User: The target is a bacterial acyltransferase.

Target sequence: MPYRNAPISIEDGAWIGAKTTVCPGVTVHRNAILTVGSVATKDMEENGIYQGNPAVKIRERIIKGIQ

Starting antibody Fv, numbered sequentially along each chain: VH: EVQLVESGGGVVQPGGSLRLSCVASGFTLSDYNSNWVRQAPGKGLEWVAFVLSKTNSKYYAESVRGRFTISRDDSKNTVFLQMDSLRPEDTAIYYCAKNGVDPETGDILLYFEHWGQGTLVTVSS VL: QSALTQPASVSGSPGQSITISCTGTTSDIGFLDFVSWYQQHPGKAPKAIIFDADKRPSGISNRFSGSKFGNTASLTISGLQAEDEADYYCAAWDIDTTTLFGGGTKVTVL

Predicted complex (target, then binder):
């Protein structure tokens, strides 16, 4: 597999679960969650919960507070 | 009317195989995550496997990984559990269960909204 | 063993309130609100009574309420009735391992 030299960015509050893969060039935005065994191939939206291979948003987190 | 009906349980010797079926009615199975949950006699509930509807990604409990295979036939609105290399500790009632979905947002609700009545698998010599 | 800890049994008199605890870890109960509770009568399939820590599915009595604080979720049954006598299981999505169940709590109505 050819090496890709693209940055991975993981923002504050994000949780990268066990046995996951974050591909080169992907940004995991604030408070996003990649659940166990999932493969992130595209940017993960703020507060999104992502699952699967390829990972897709299955739900948004409920962040405590008034917005 | 939402229903899930499991079948295919029975008595099998250790090392044997069984294939469980769960036929859904009243909803389209491929729109939801399908789960298998088991309960050994006199014991609690144990999640076994699920298939994620959006990507057909499959997940297994460590106790069954490599021995069980979950699959889905959308044309028959049916989810299956192929169980190979069965062990006595696999003896349980096997339930088919589906997730909830928020009707306004389409969000996957991470709980088992509907359950079948179960099918008994007994693994004994 | 189960990853979520519940008491083995809880009892109460008709009309009273009881609370069942479910203790886990940061990756399951502590970090997210994806806790659910299931009621199971003998010989029957489980039935969901609480999801997202504190919400009730359609058709579930408001005598059932849920909450969580830290790594502990709680199910409260108010106005206890004879038909509430059953086994109760908590479940949680764990970010690192998938769905976990508690060991179950037998509720007895005296």

Every structure and binding effect discussed here is predicted by computation rather than measured.

Is light-chain W93T/I95W/T97I a neutral change as far as binding goes?

Advisor: No, it is predicted to be detrimental, so the parent sequence stays. In light-chain CDR3, W93 rests on target Q51, T97 grazes target V36, and I95 packs against target W15 and I33 while hydrogen bonding backbone to backbone with V36. The mutant has no reliable pose. Shrinking one contact residue and enlarging another may spoil the loop's fit.

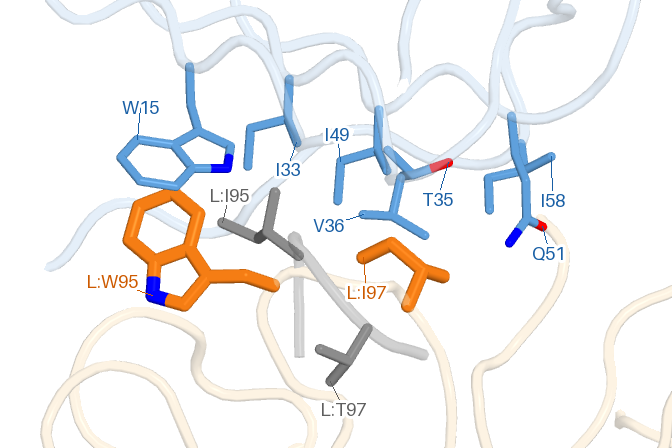
Light-chain I95W/T97I near target W15, I33 and V36, with old side chains gray, new ones orange and target residues blue. Here and below, any dashes link polar atoms that lie close in one sampled model; only those that persist from model to model count as bonds in the text.

User: Does heavy-chain I108V with light-chain T98L improve binding, or is it a liability?

Advisor: It improves predicted binding and becomes the parent sequence. Heavy-chain V108, in CDR3, keeps isoleucine's packing and backbone pairing with target I58 and adds a backbone hydrogen bond to target R59. Light-chain L98 packs against target V36, which threonine hardly reaches. Leucine plausibly suits that nonpolar neighbor, though either substitution could be responsible.

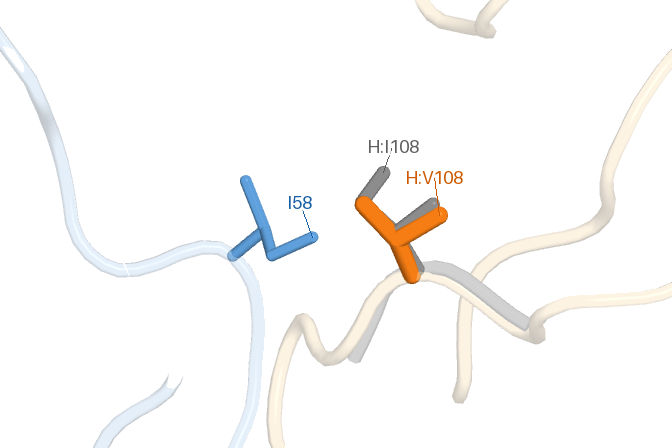
Heavy-chain I108V beside target I58.

User: Is light-chain I95L/D96N expected to keep, gain or lose binding?

Advisor: It is likely to keep it, and the parent sequence is unchanged. Light-chain L95 retains isoleucine's contacts and adds target G17, while N96, like aspartate, hydrogen bonds to the backbone of target A18. Heavy-chain V108 and L110 lose contacts with target R59, perhaps offsetting any gain.

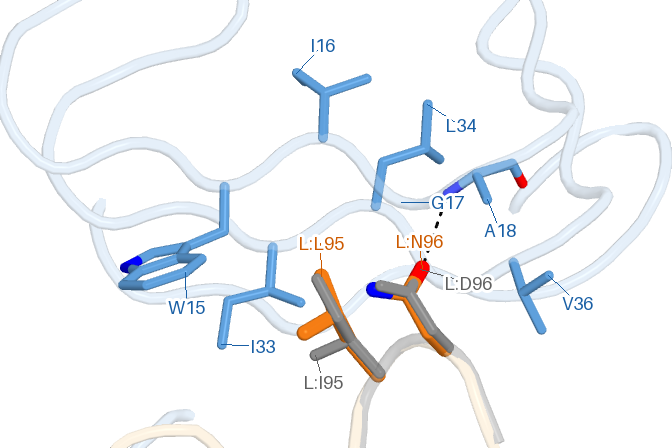
Light-chain I95L/D96N near target W15, G17 and A18.

User: If we swap in heavy-chain Y59N with light-chain D54F, does the binder hold on any differently?

Advisor: Yes, its predicted hold weakens, and the mutant is dropped. Heavy-chain Y59, in CDR2, packs on target Q51 and G52 and hydrogen bonds to S38 and the G52 backbone. Light-chain D54 forms a salt bridge with target K64. The mutant's placement is uncertain, but losing the ring or the charge could explain the decline.

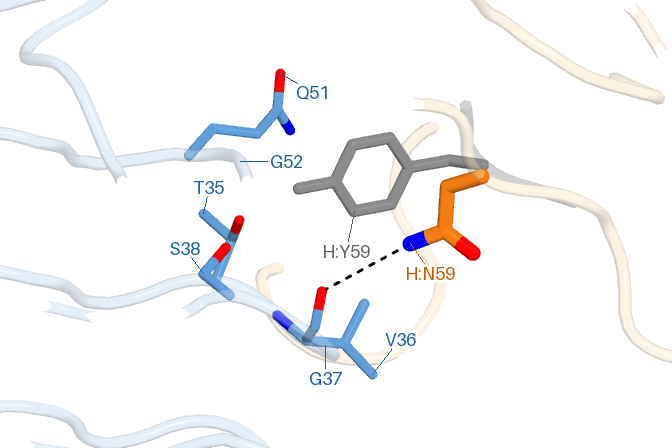
Heavy-chain Y59N near target S38, Q51 and G52.

User: Is heavy-chain L52S/V108E neutral for binding?

Advisor: No, it is predicted to be highly detrimental and is discarded. Heavy-chain L52 packs on target Q51, and V108 on target I58. No dependable pose emerges, but serine offers less packing surface, and glutamate would put a charge against a hydrophobic side chain.

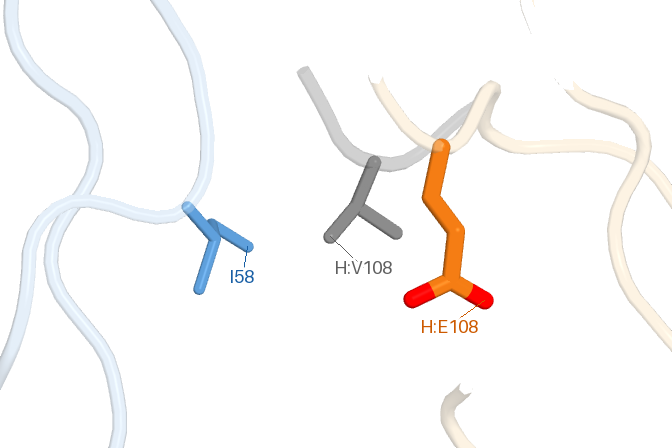
Heavy-chain V108E beside target I58, with the mutant overlaid on the earlier design's pose.

User: Does heavy-chain L110F with light-chain D96N help or hurt?

Advisor: It helps predicted binding, giving a new parent sequence. Heavy-chain L110 touches only target R59, whereas phenylalanine spans I49, I58 and R59. Light-chain N96 preserves the bond to target A18. The broad ring filling a largely hydrophobic patch is the likelier explanation, although it is not tested alone.

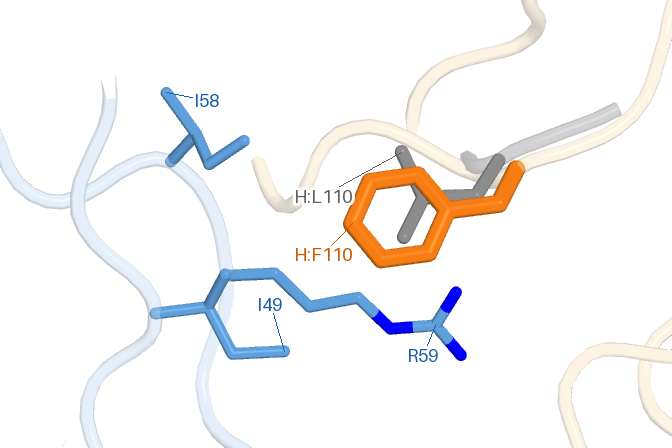
Heavy-chain L110F with target I49, I58 and R59.

User: Should light-chain F34L/D52M/I95E keep, gain or lose binding?

Advisor: It is likely to lose a great deal, so it is rejected. Light-chain F34 packs on target I49 and R59, and D52 forms a salt bridge with that arginine. The mutant, which cannot be placed confidently, gives up both ring and charge. It also brings glutamate to target W15 and I33, where isoleucine packs. Any of these could contribute.

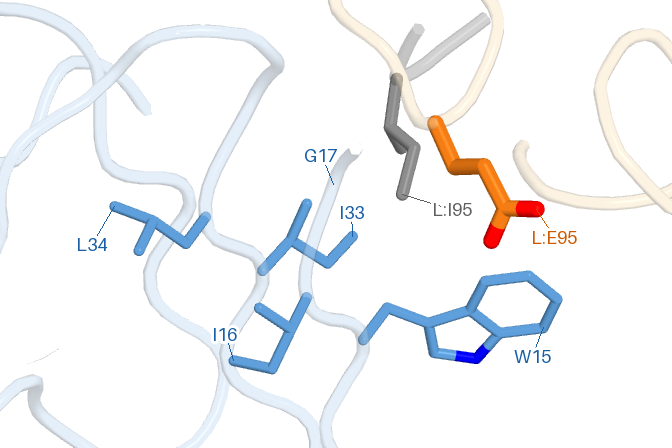
Light-chain I95E near target W15 and I33, superimposed on the earlier design's pose.

User: With heavy-chain L52R/L109I, does the hold on the target change?

Advisor: Yes, the modelled hold is far weaker, and the parent sequence stays. Heavy-chain L52 lies against target Q51, while L109 only brushes target R59. There is no trustworthy mutant pose. Both replacements of L52 accompany large losses, suggesting that a nonpolar side chain fits there, but neither comes alone.

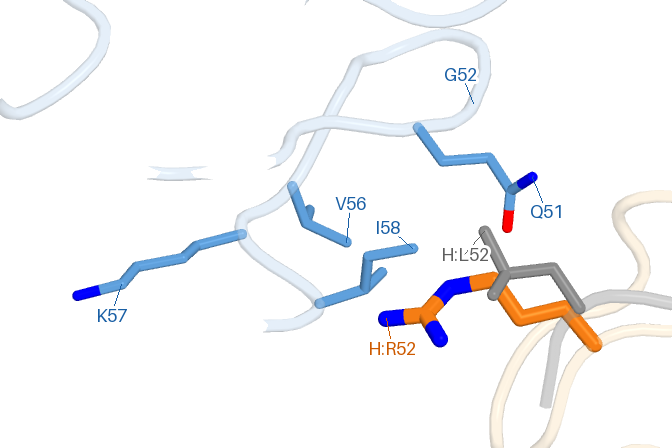
Heavy-chain L52R near target Q51 and V56.

User: Is heavy-chain Y59G/F110L with light-chain I95R a neutral change?

Advisor: No, predicted binding falls sharply, and it is set aside. It removes the heavy-chain rings that cover target Q51 and the I49/I58/R59 patch, and puts a charge where light-chain I95 meets target W15 and I33. The pose is unresolved, so lost hydrophobic packing is only an inference.

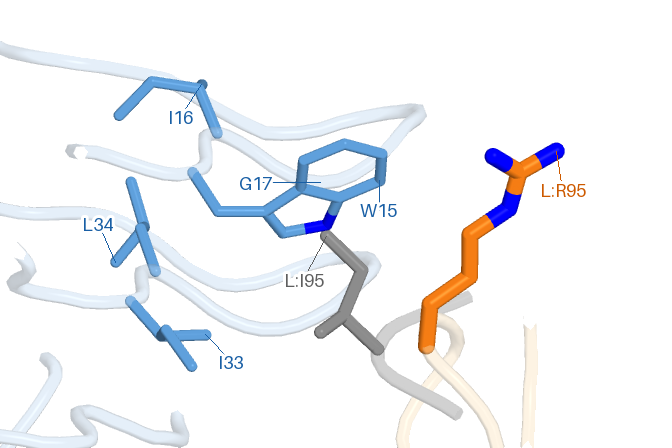
Light-chain I95R near target W15, G17 and I33.

User: Is heavy-chain Y59F with light-chain F34Y/I95L an improvement or a liability?

Advisor: It is a predicted improvement and becomes the parent sequence. Heavy-chain F59 still packs on target Q51 but loses tyrosine's hydrogen bonds to S38 and G52, so those appear dispensable. Light-chain Y34 stays on target I49 and R59, and L95 keeps isoleucine's partners. These contacts do not explain the gain.

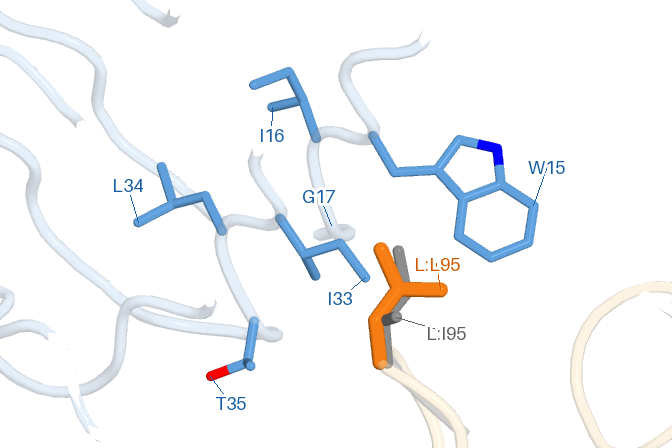
Light-chain I95L against target W15, G17 and I33.

User: Is heavy-chain D107G with light-chain L98A likely to keep, gain or lose binding?

Advisor: It is likely to lose much of it and is not kept. Heavy-chain D107 packs on target R59 and hydrogen bonds to the E60 backbone, whereas glycine merely skims target I58. Light-chain A98 scarcely reaches target V36, where leucine packs. Both replacements seem too short.

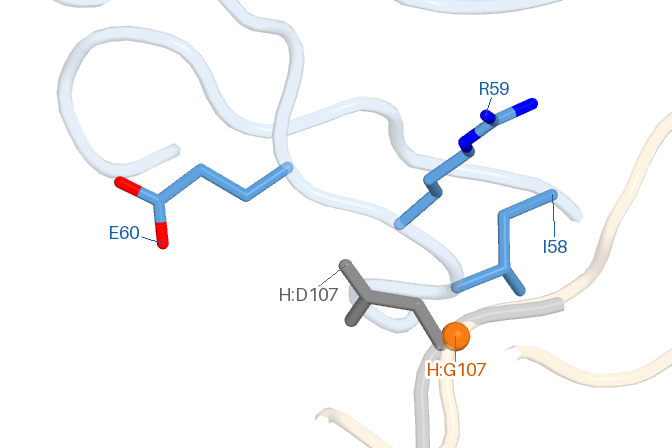
Heavy-chain D107G near target I58, R59 and E60.

User: If we swap in light-chain F31Y/L32F, is the hold any different?

Advisor: Not really; it is predicted to be about the same, so the parent sequence remains. In light-chain CDR1, Y31 packs on target W15 as phenylalanine does. F32 keeps leucine's contact with target I33 and adds W15, but the extra bulk brings no evident benefit.

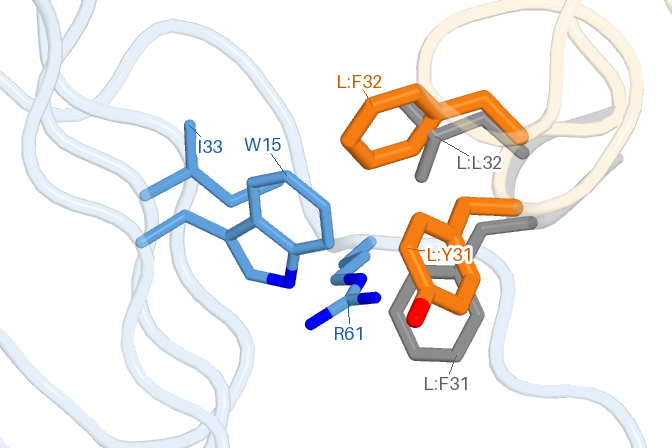
Light-chain F31Y/L32F near target W15, I33 and R61.

User: Is heavy-chain L109D with light-chain W93L/L98I neutral?

Advisor: No, it is predicted to be very detrimental and is dropped. Heavy-chain D109 turns a glancing contact with target R59 into a salt bridge, and light-chain I98 stays on target V36. However, light-chain L93 loses the packing that tryptophan now makes on target T35 and I49. Heavy-chain V108 also lets go of target I58, and D107 of E60. The added charge pairing apparently cannot compensate.

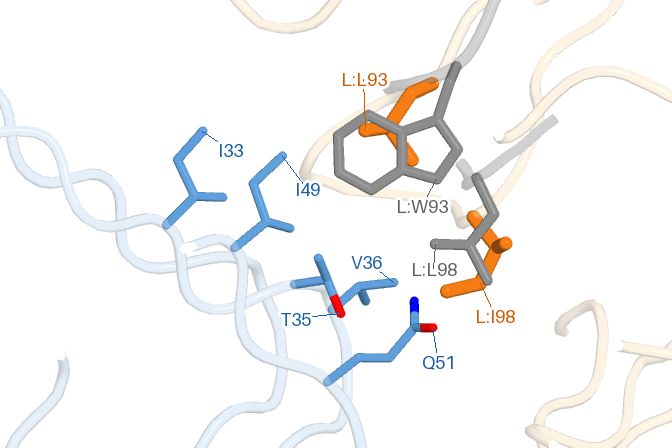
Light-chain W93L/L98I near target T35, V36 and I49.

User: Does light-chain S27G/L95D/L98F improve binding or harm it?

Advisor: It harms predicted binding severely, so the parent sequence stands. Light-chain G27 loses serine's contact with target W15, while F98 still packs on target V36. D95 keeps the backbone pairing and hydrogen bonds to W15, but leaves G17 and sets a charge beside I33, which may be costly. Light-chain N96 also loses its bond to target A18.

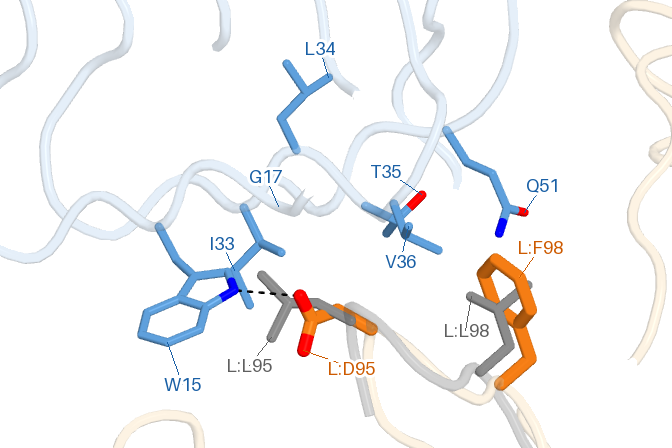
Light-chain L95D/L98F near target W15, I33 and V36.

User: Would heavy-chain S34T/T55G with light-chain F31V keep, gain or lose binding?

Advisor: It is likely to gain, and it becomes the parent sequence. Heavy-chain position 34 makes no lasting target contact either way. G55 gives up threonine's packing on target V56, and neighboring heavy-chain K54 loses its contacts with V56 and K57. Light-chain V31 still packs on target W15, so a ring seems unnecessary there. The contacts leave the gain unexplained.

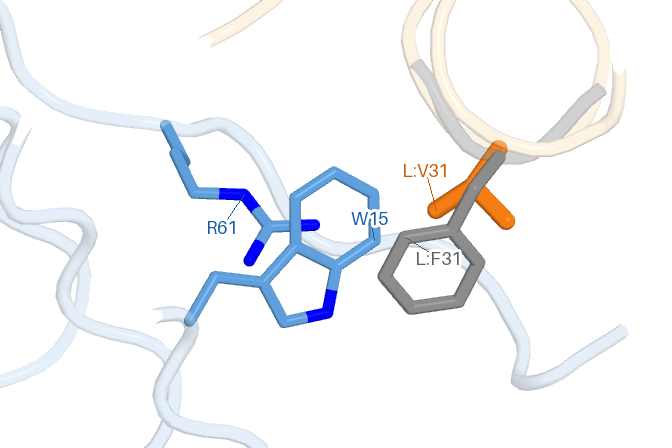
Light-chain F31V near target W15 and R61.

User: Does heavy-chain V108Y with light-chain L95N/N96I change the hold?

Advisor: Yes, the predicted hold is weaker, and the mutant is not adopted. Heavy-chain Y108 preserves valine's contacts with target I58. Light-chain N95 hydrogen bonds to the backbone of target L34 and V36, but leaves G17 and puts a polar group beside W15 and I33. Light-chain I96 cannot make asparagine's bond to target A18, and V31 slips off W15. The light-chain changes look the likelier cause.

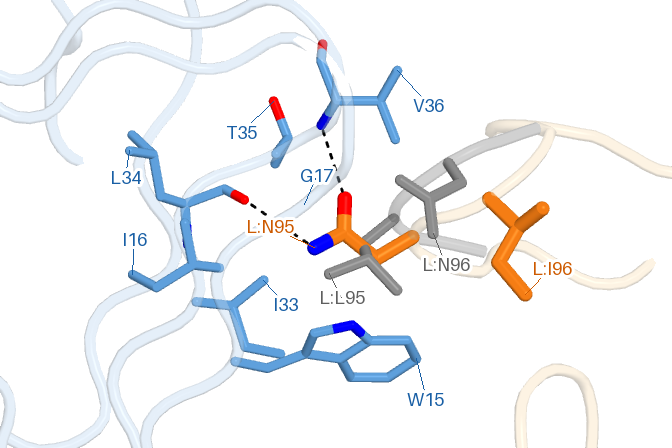
Light-chain L95N/N96I near target W15, G17, L34 and V36.

User: Which design is best overall?

Advisor: The last parent sequence, which has a confidently modelled interface and is predicted to bind far better than the start. It carries heavy-chain S34T/T55G/Y59F/I108V/L110F and light-chain F31V/F34Y/I95L/D96N/T98L.

Final sequence: VH: EVQLVESGGGVVQPGGSLRLSCVASGFTLSDYNTNWVRQAPGKGLEWVAFVLSKGNSKFYAESVRGRFTISRDDSKNTVFLQMDSLRPEDTAIYYCAKNGVDPETGDVLFYFEHWGQGTLVTVSS VL: QSALTQPASVSGSPGQSITISCTGTTSDIGVLDYVSWYQQHPGKAPKAIIFDADKRPSGISNRFSGSKFGNTASLTISGLQAEDEADYYCAAWDLNTLTLFGGGTKVTVL

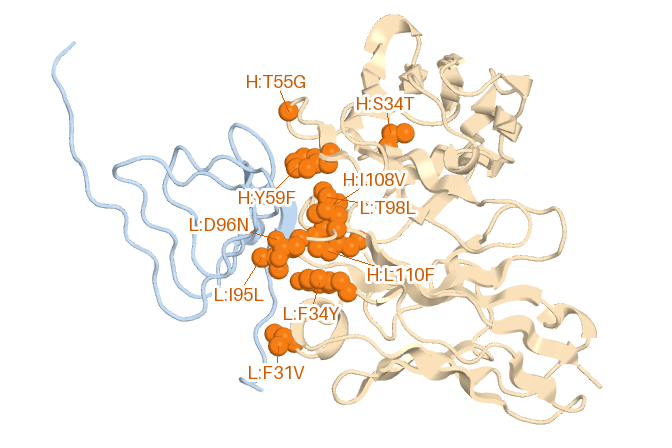
The final complex, with the target pale blue, the binder pale orange and side chains that differ from the start as orange spheres.

User: What does this target want from a binder?

Advisor: The predictions favor nonpolar packing anchored by backbone hydrogen bonds, though substitutions come in groups and individual preferences are inferred.

Around target W15, I33 and V36, they favor leucine or isoleucine at light-chain 95, pairing with the V36 backbone, and leucine at 98. Light-chain 96 suits asparagine or aspartate, which bond to target A18, while 31 and 32 accept aliphatic or aromatic residues.

Around target I49, I58 and R59, they favor rings at heavy-chain 110 and light-chain 34 and 93, with valine at heavy-chain 108 pairing with the I58 backbone. Aspartates at light-chain 52 and heavy-chain 107 engage target R59 and the E60 backbone, respectively. Target Q51 is best covered by heavy-chain L52 and a ring at 59.

The changes to avoid are charged or polar residues at light-chain 95 or heavy-chain 52, a charge at heavy-chain 108, loss of the rings at heavy-chain 59 or light-chain 93, and very short side chains at heavy-chain 107 or light-chain 98. A new salt bridge or hydrogen bond is not expected to make up for lost packing here.